The target was a GIY-YIG domain-containing protein from Bacteroidota.

Target sequence: MKHFVYILFSETANKYYIGETNNLERRLEEHLSHFFENSFTKIAEDWELFLKIECKDIFEARKIERHIKKMKSKKYLENLKKYPEIIKKLKEK

Starting minibinder: DVSEAAVEAARALLRPDVSDEERRRIADGVVELFEENPGMSRRAQGKVRLIASVRRNLGDDAIARRLFDVLRRQ

Backbone model:
Amino acid sequence: MKHFVYILFSETANKYYIGETNNLERRLEEHLSHFFENSFTKIAEDWELFLKIECKDIFEARKIERHIKKMKSKKYLENLKKYPEIIKKLKEK
Amino acid sequence: DVSEAAVEAARALLRPDVSDEERRRIADGVVELFEENPGMSRRAQGKVRLIASVRRNLGDDAIARRLFDVLRRQ
Repeated sequence: MKHFVYILFSETANKYYIGETNNLERRLEEHLSHFFENSFTKIAEDWELFLKIECKDIFEARKIERHIKKMKSKKYLENLKKYPEIIKKLKEK
Repeated sequence: DVSEAAVEAARALLRPDVSDEERRRIADGVVELFEENPGMSRRAQGKVRLIASVRRNLGDDAIARRLFDVLRRQ
């Protein structure tokens, strides 16, 4: 069962949101339904999808999600988008 | 409410069972709603912006560009 790690970015808040899901469309529908009503998304009105990472299963997705959250680095996130081989190596670990 | 109608129409762009031709027609309709209704709510604009960013990520840059262009004019 495929899973996804997704990253949203708000330029006005200068913040990233990192999540994982087995159904990206449904998860985005949930964000659309709760946009500006939940504490996380309430802080800005310009959230965009920054990066989507397709994973083979929930274990791979959670491993990658935890790694990305641990780095806590805008530069690292920008590099993930610029250099796809970083994600490939994370998947091989 | 026109804001609600625009968001509801745009949500269809996220459905996997919509043909490319139908997606283009939906995007045109959403653009028309924004063009005919300047000052649409910031909340609605933000939701459509999120949808547009998803379409860009899926390789539908033409649809995303049309949506971003109309949002910029608001």

All structures and binding changes described here were computed, and none was measured in the laboratory.

The first design changed binder arginine 49 to lysine. The arginine, on helix 3, lay against target Asp46 and formed a salt bridge with Glu48. The variant was predicted to bind worse than the starting template. It had no reliable pose, but lysine may have lacked the reach or broad charged tip that this acidic patch favored.

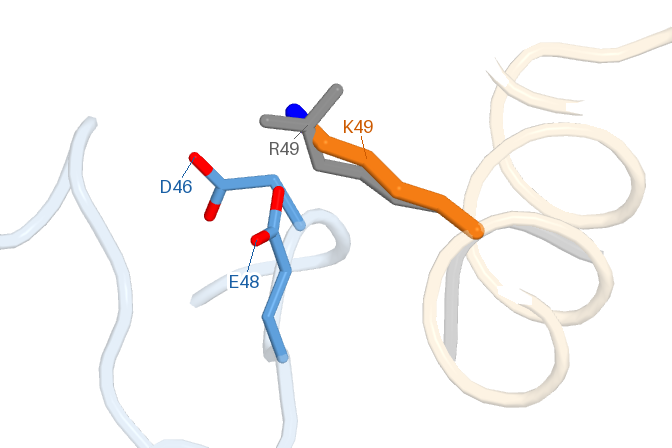
Arginine 49 to lysine beside target Asp46 and Glu48, with the old side chain gray, the new one orange and target residues blue. Here and below, any dashes link polar atoms that lie close in one sampled model; the text goes by what most predictions agree on, which may be fewer bonds.

Next came binder serine 53 to tryptophan. The serine sat against target Glu48 and Leu49, hydrogen bonding to the latter's backbone. Predicted binding was far worse. No convincing complex emerged, and the bulky indole probably could not fit where a hydroxyl had approached the target's strand.

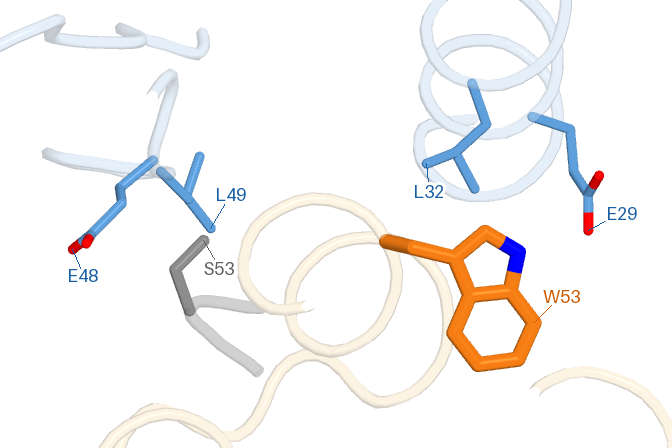
Serine 53 to tryptophan, overlaid on the template's pose, with target Glu29, Leu32, Glu48 and Leu49.

Binder leucine 14 to glutamate altered a helix 1 residue that grazed target Glu25, Glu29 and Leu32. This design was predicted to bind worse. Its placement was uncertain, though repulsion from the nearby target glutamates was a plausible cause.

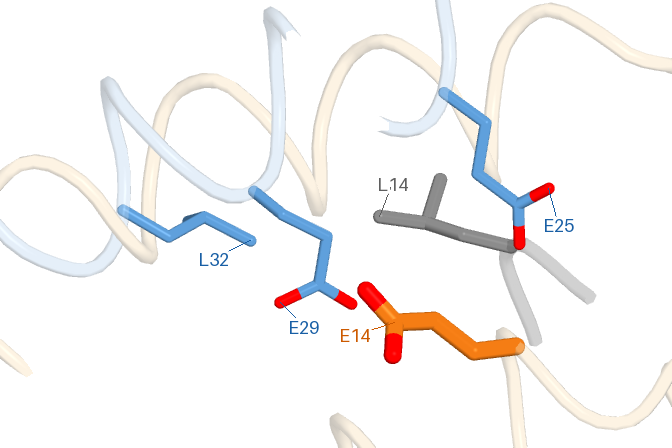
Leucine 14 to glutamate, overlaid on the template's pose, with target Glu25, Glu29 and Leu32.

Four binder swaps came together: arginine 15 to tyrosine, valine 18 to glutamine, leucine 50 to phenylalanine and asparagine 57 to glutamine. Loop positions 15 and 18 had no lasting contacts, while Leu50 touched target Leu32 and Glu48, and Asn57 touched target Leu49. The design was predicted to bind far better and became the template.

In a shifted pose, binder Phe50 also reached target Leu28 and Phe35, and Gln57 hydrogen bonded to the backbone of target Phe50. Binder Arg42 and Arg56 gained salt bridges to target Glu45 and Glu48, respectively, while the swapped loop residues stayed free. Fuller hydrophobic packing and the backbone bond probably helped, though this design isolated neither.

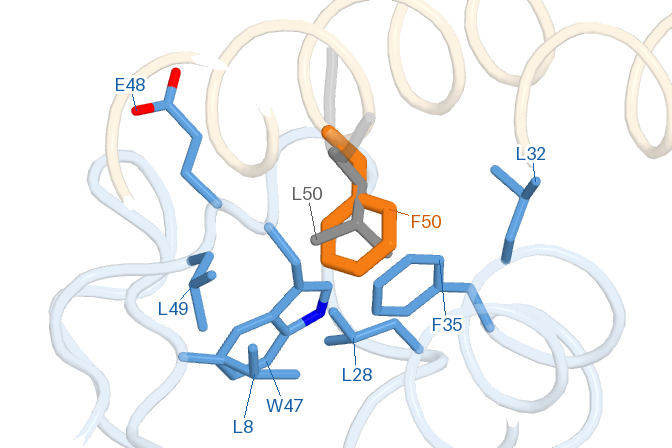
Leucine 50 to phenylalanine among target residues including Leu28, Leu32, Phe35 and Glu48.

Binder arginine 56 to glycine removed a side chain that was paired with target Glu48. The result was predicted to bind better and was carried forward as the template. Gly56 made no steady contact, but binder Arg11, Leu14 and Gln57 gained packing against target Leu32, Glu29 and Leu51, respectively, while binder Arg43 and Leu58 lost some. Perhaps the salt bridge had been worth less than the resettling its removal allowed.

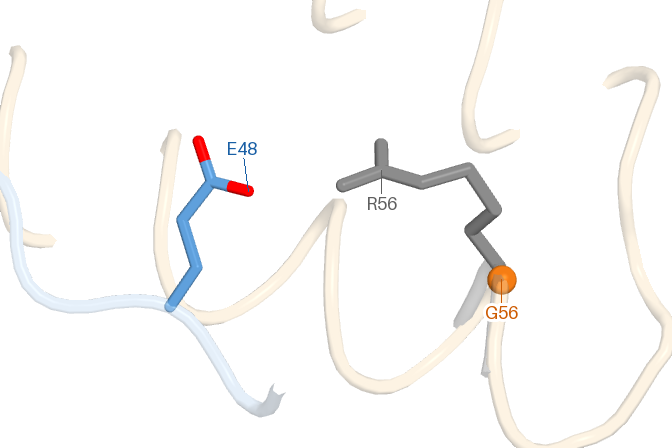
Arginine 56 to glycine near target Glu48.

Another design combined binder leucine 14 to phenylalanine, tyrosine 15 to arginine, valine 31 to isoleucine and isoleucine 51 to lysine. Leu14 and Ile51 rested on target Leu32, Leu14 and, faintly, Tyr15 met target Glu29, and Val31 had no partner. The combination was predicted to bind far worse. It could not be placed with confidence. A charged lysine against target Leu32 was one suspect among the four swaps.

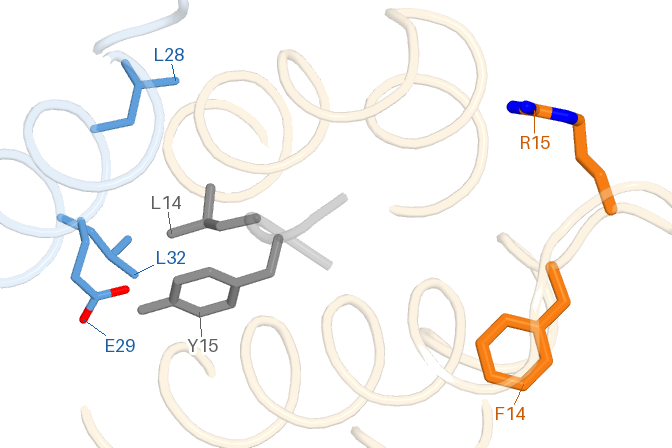
Leucine 14 to phenylalanine and tyrosine 15 to arginine, overlaid on the template's pose, with target Leu28, Glu29 and Leu32.

Binder glycine 46 to alanine, isoleucine 51 to leucine, glutamine 57 to aspartate and phenylalanine 68 to leucine were then made together. Gly46 skimmed target Glu45 and Trp47, Ile51 met target Leu32, Gln57 bonded to the backbone of target Phe50 and Lys52, and Phe68 leaned on target Glu48. This design was predicted to bind far worse. The shorter Asp57 lost the backbone bonds and Leu68 scarcely reached the target, while Ala46 packed against target Glu45 and binder Leu51 still met target Leu32. The lost bonds may have mattered, but any of the swaps could have contributed.

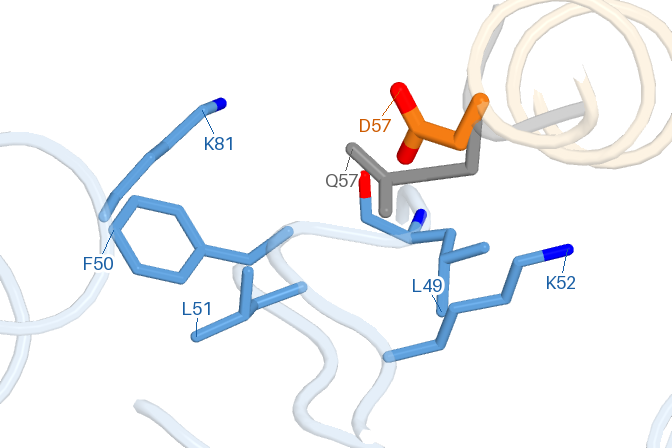
Glutamine 57 to aspartate with target Leu49, Phe50, Leu51, Lys52 and Lys81.

Binder leucine 58 to aspartate replaced a residue that only brushed target Lys52. Predicted binding was better, and this design became the template. Asp58 formed a salt bridge with that lysine, and binder Phe50 now reached target Leu8. A complementary charge apparently served this spot better than a loosely placed hydrocarbon.

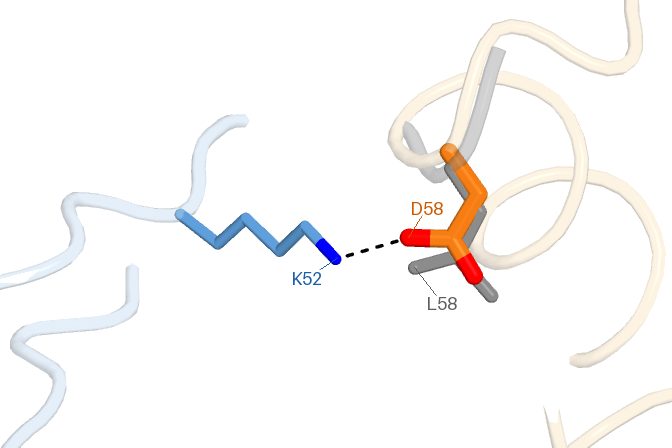
Leucine 58 to aspartate beside target Lys52.

Binder phenylalanine 50 to leucine restored the starting residue where the ring touched target Leu8, Leu28, Leu32, Phe35 and Glu48. The reversion was predicted to bind far worse. Leucine no longer reached target Leu8 or Leu28, which suggested that this hydrophobic patch needed the larger side chain and that phenylalanine had contributed to the earlier four-swap gain.

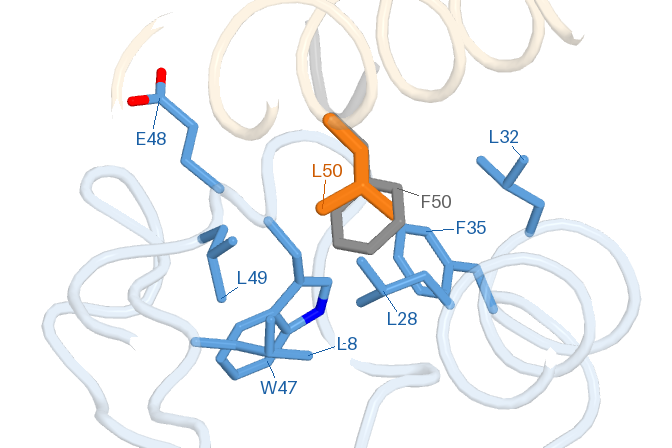
Phenylalanine 50 to leucine among target residues including Leu8, Leu28, Leu32 and Phe35.

Binder glycine 46 to asparagine added a side chain where the helix lightly met target Glu45 and Trp47. It was predicted to bind far worse. Asn46 hydrogen bonded to the backbone of target Glu45 and touched target Asp46, but binder Lys47 lost its bond to target Leu32 and its contact with target Phe36, and binder Arg49 left Asp46. The extra bulk probably displaced more valuable neighbors.

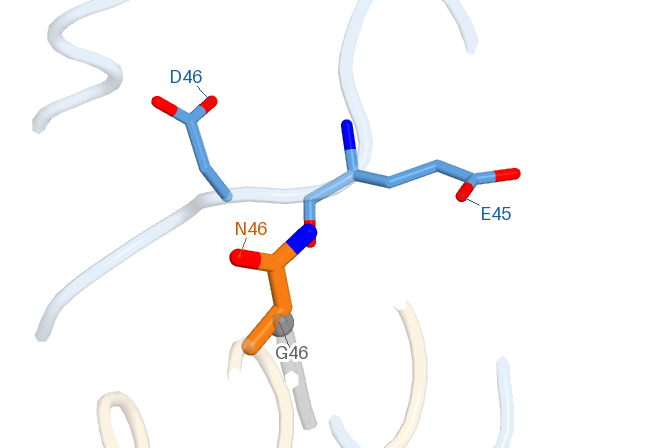
Glycine 46 to asparagine beside target Glu45 and Asp46.

Binder aspartate 58 to glutamate lengthened the partner of target Lys52. Predicted binding was about the same, and the template kept aspartate. The salt bridge persisted, so charge seemed to matter more than length.

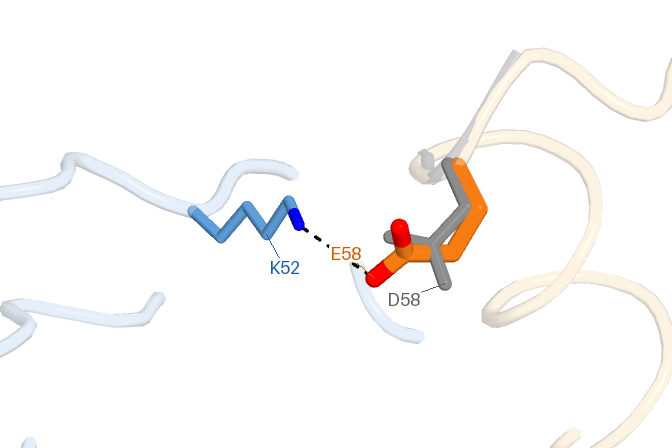
Aspartate 58 to glutamate beside target Lys52.

On helix 4, binder phenylalanine 68 to tyrosine added a hydroxyl to a ring lying against target Glu48. The design was predicted to bind worse. Tyr68 kept that contact, but binder Lys47 lost its backbone bond to target Leu32, and binder Phe50 lost target Leu8. The local contacts did not explain these more distant losses.

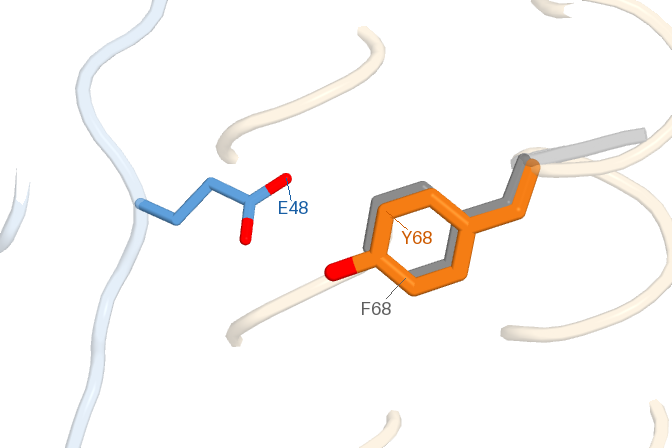
Phenylalanine 68 to tyrosine beside target Glu48.

The next design joined binder tyrosine 15 to arginine, lysine 47 to arginine, glycine 56 to arginine and glutamine 57 to histidine. In the template, Tyr15 touched target Glu25 and hydrogen bonded to Glu29, Lys47 held target Leu32 and Phe36, Gly56 was free, and Gln57 bonded to the backbone of target Phe50 and Lys52. Together, the swaps were predicted to make binding worse.

Arg47 added a backbone bond to target Ser33 and Arg56 regained target Glu48, but Arg15 disengaged and His57 lost the bond to target Phe50. That lost bond and the return of Arg56, whose removal had helped earlier, were plausible causes that could not be separated.

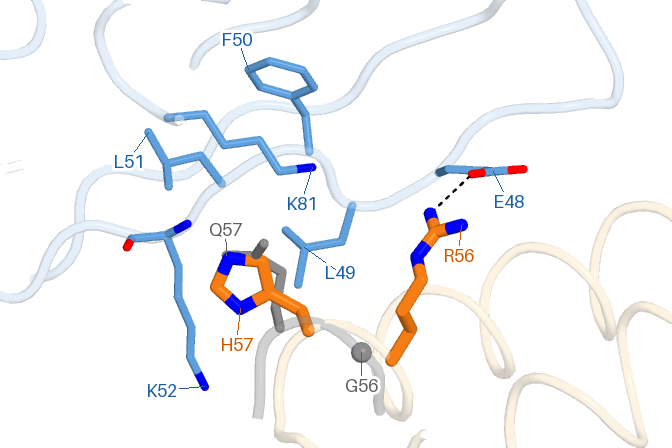
Glutamine 57 to histidine and glycine 56 to arginine, with target Glu48 through Lys52 and Lys81.

Binder leucine 14 to methionine, arginine 42 to leucine, arginine 49 to glutamate and isoleucine 51 to proline followed as a group. Leu14 touched target Leu28, Glu29 and Leu32, Arg42 grazed target Glu45, Arg49 paired with target Glu48, and Ile51 met target Leu32. The design was predicted to bind far worse. It yielded no trustworthy pose. Glutamate facing an acidic patch and proline within a helix were both likely liabilities.

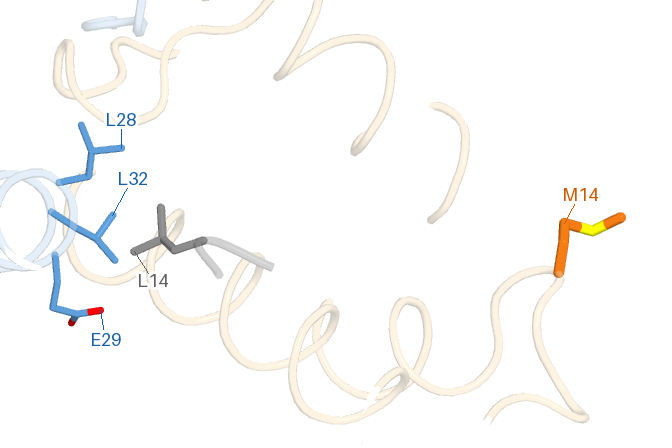
Leucine 14 to methionine, overlaid on the template's pose, with target Leu28, Glu29 and Leu32.

Binder arginine 43 to lysine changed a residue lying against target Phe36. It was predicted to bind about as well, leaving the template unchanged. Lysine made the same contact, presumably because either long side chain could rest on the ring.

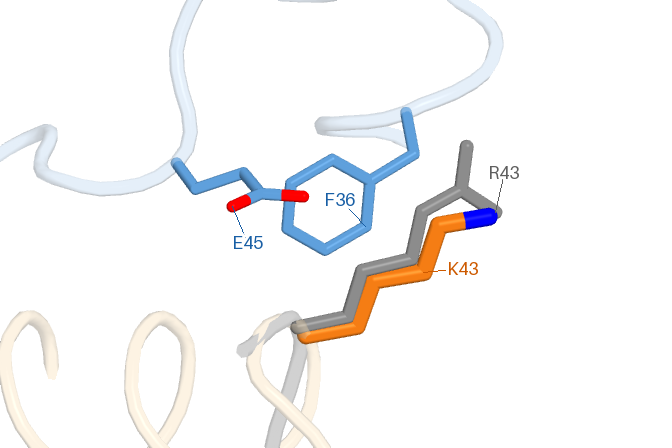
Arginine 43 to lysine with target Phe36 and Glu45.

Binder isoleucine 51 to leucine was then made alone, at its contact with target Leu32. This design was predicted to bind far worse. The new leucine still touched Leu32, but binder Arg11 and Leu14 no longer did, and Tyr15 lost its bond to target Glu29. Isoleucine's branching may have helped seat helix 1, and the same swap could have harmed the earlier combination containing it.

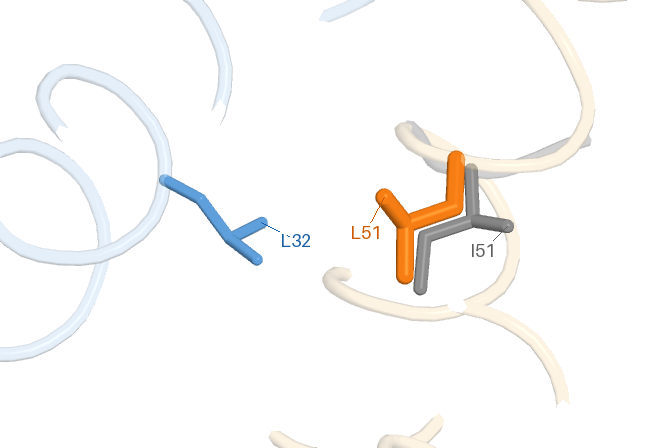
Isoleucine 51 to leucine beside target Leu32.

Binder tyrosine 15 to lysine replaced the loop residue that touched target Glu25 and bonded to Glu29. Predicted binding was essentially unchanged, and the template kept tyrosine. Lys15 found no stable partner, binder Arg11 gained a hydrogen bond to target Ser33, and binder Phe50 lost target Leu8. The tyrosine's contacts therefore appeared dispensable.

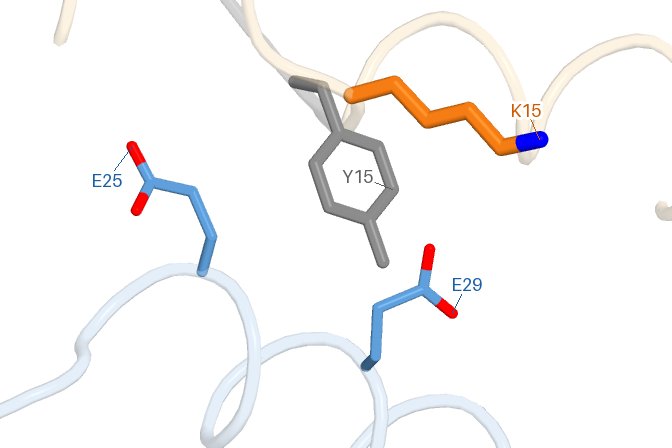
Tyrosine 15 to lysine near target Glu25 and Glu29.

The best design overall was the template carrying Tyr15, Gln18, Phe50, Gly56, Gln57 and Asp58. Its interface was modelled with confidence, and it was predicted to bind far better than the start.

Final sequence: DVSEAAVEAARALLYPDQSDEERRRIADGVVELFEENPGMSRRAQGKVRFIASVRGQDGDDAIARRLFDVLRRQ

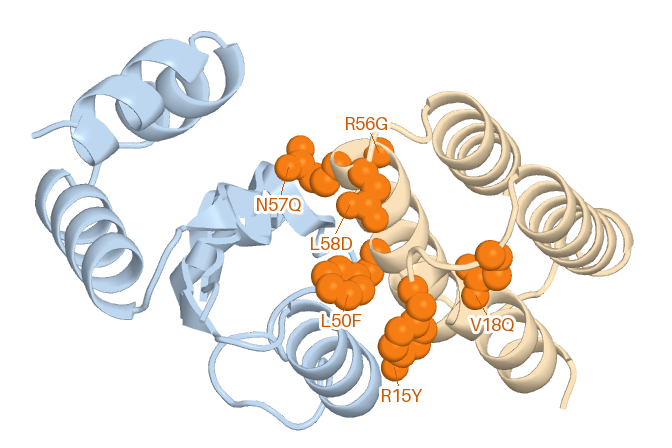
The final complex, with the target pale blue, the binder pale orange and side chains that differ from the start as orange spheres.

The predictions favored a binder whose helix 3 covered the hydrophobic patch around target Leu28 and Leu32, with phenylalanine at binder position 50 and isoleucine at 51, flanked by binder Val54 and Leu14. Along the target's strand, they favored a small serine at binder position 53 and, on less direct evidence, glutamine at 57, both bonding to backbone. They also favored matched charges: binder Arg49 for target Glu48, and either acidic residue at 58 for target Lys52.

Binder positions 15 and 43 tolerated lysine, whereas glycine was preferred to asparagine at 46 and to arginine at 56, despite the contacts those side chains made. The predictions argued against bulk at 53, an acid at 14, and even the seemingly mild choices of lysine at 49, leucine at 50 or 51, and tyrosine at 68.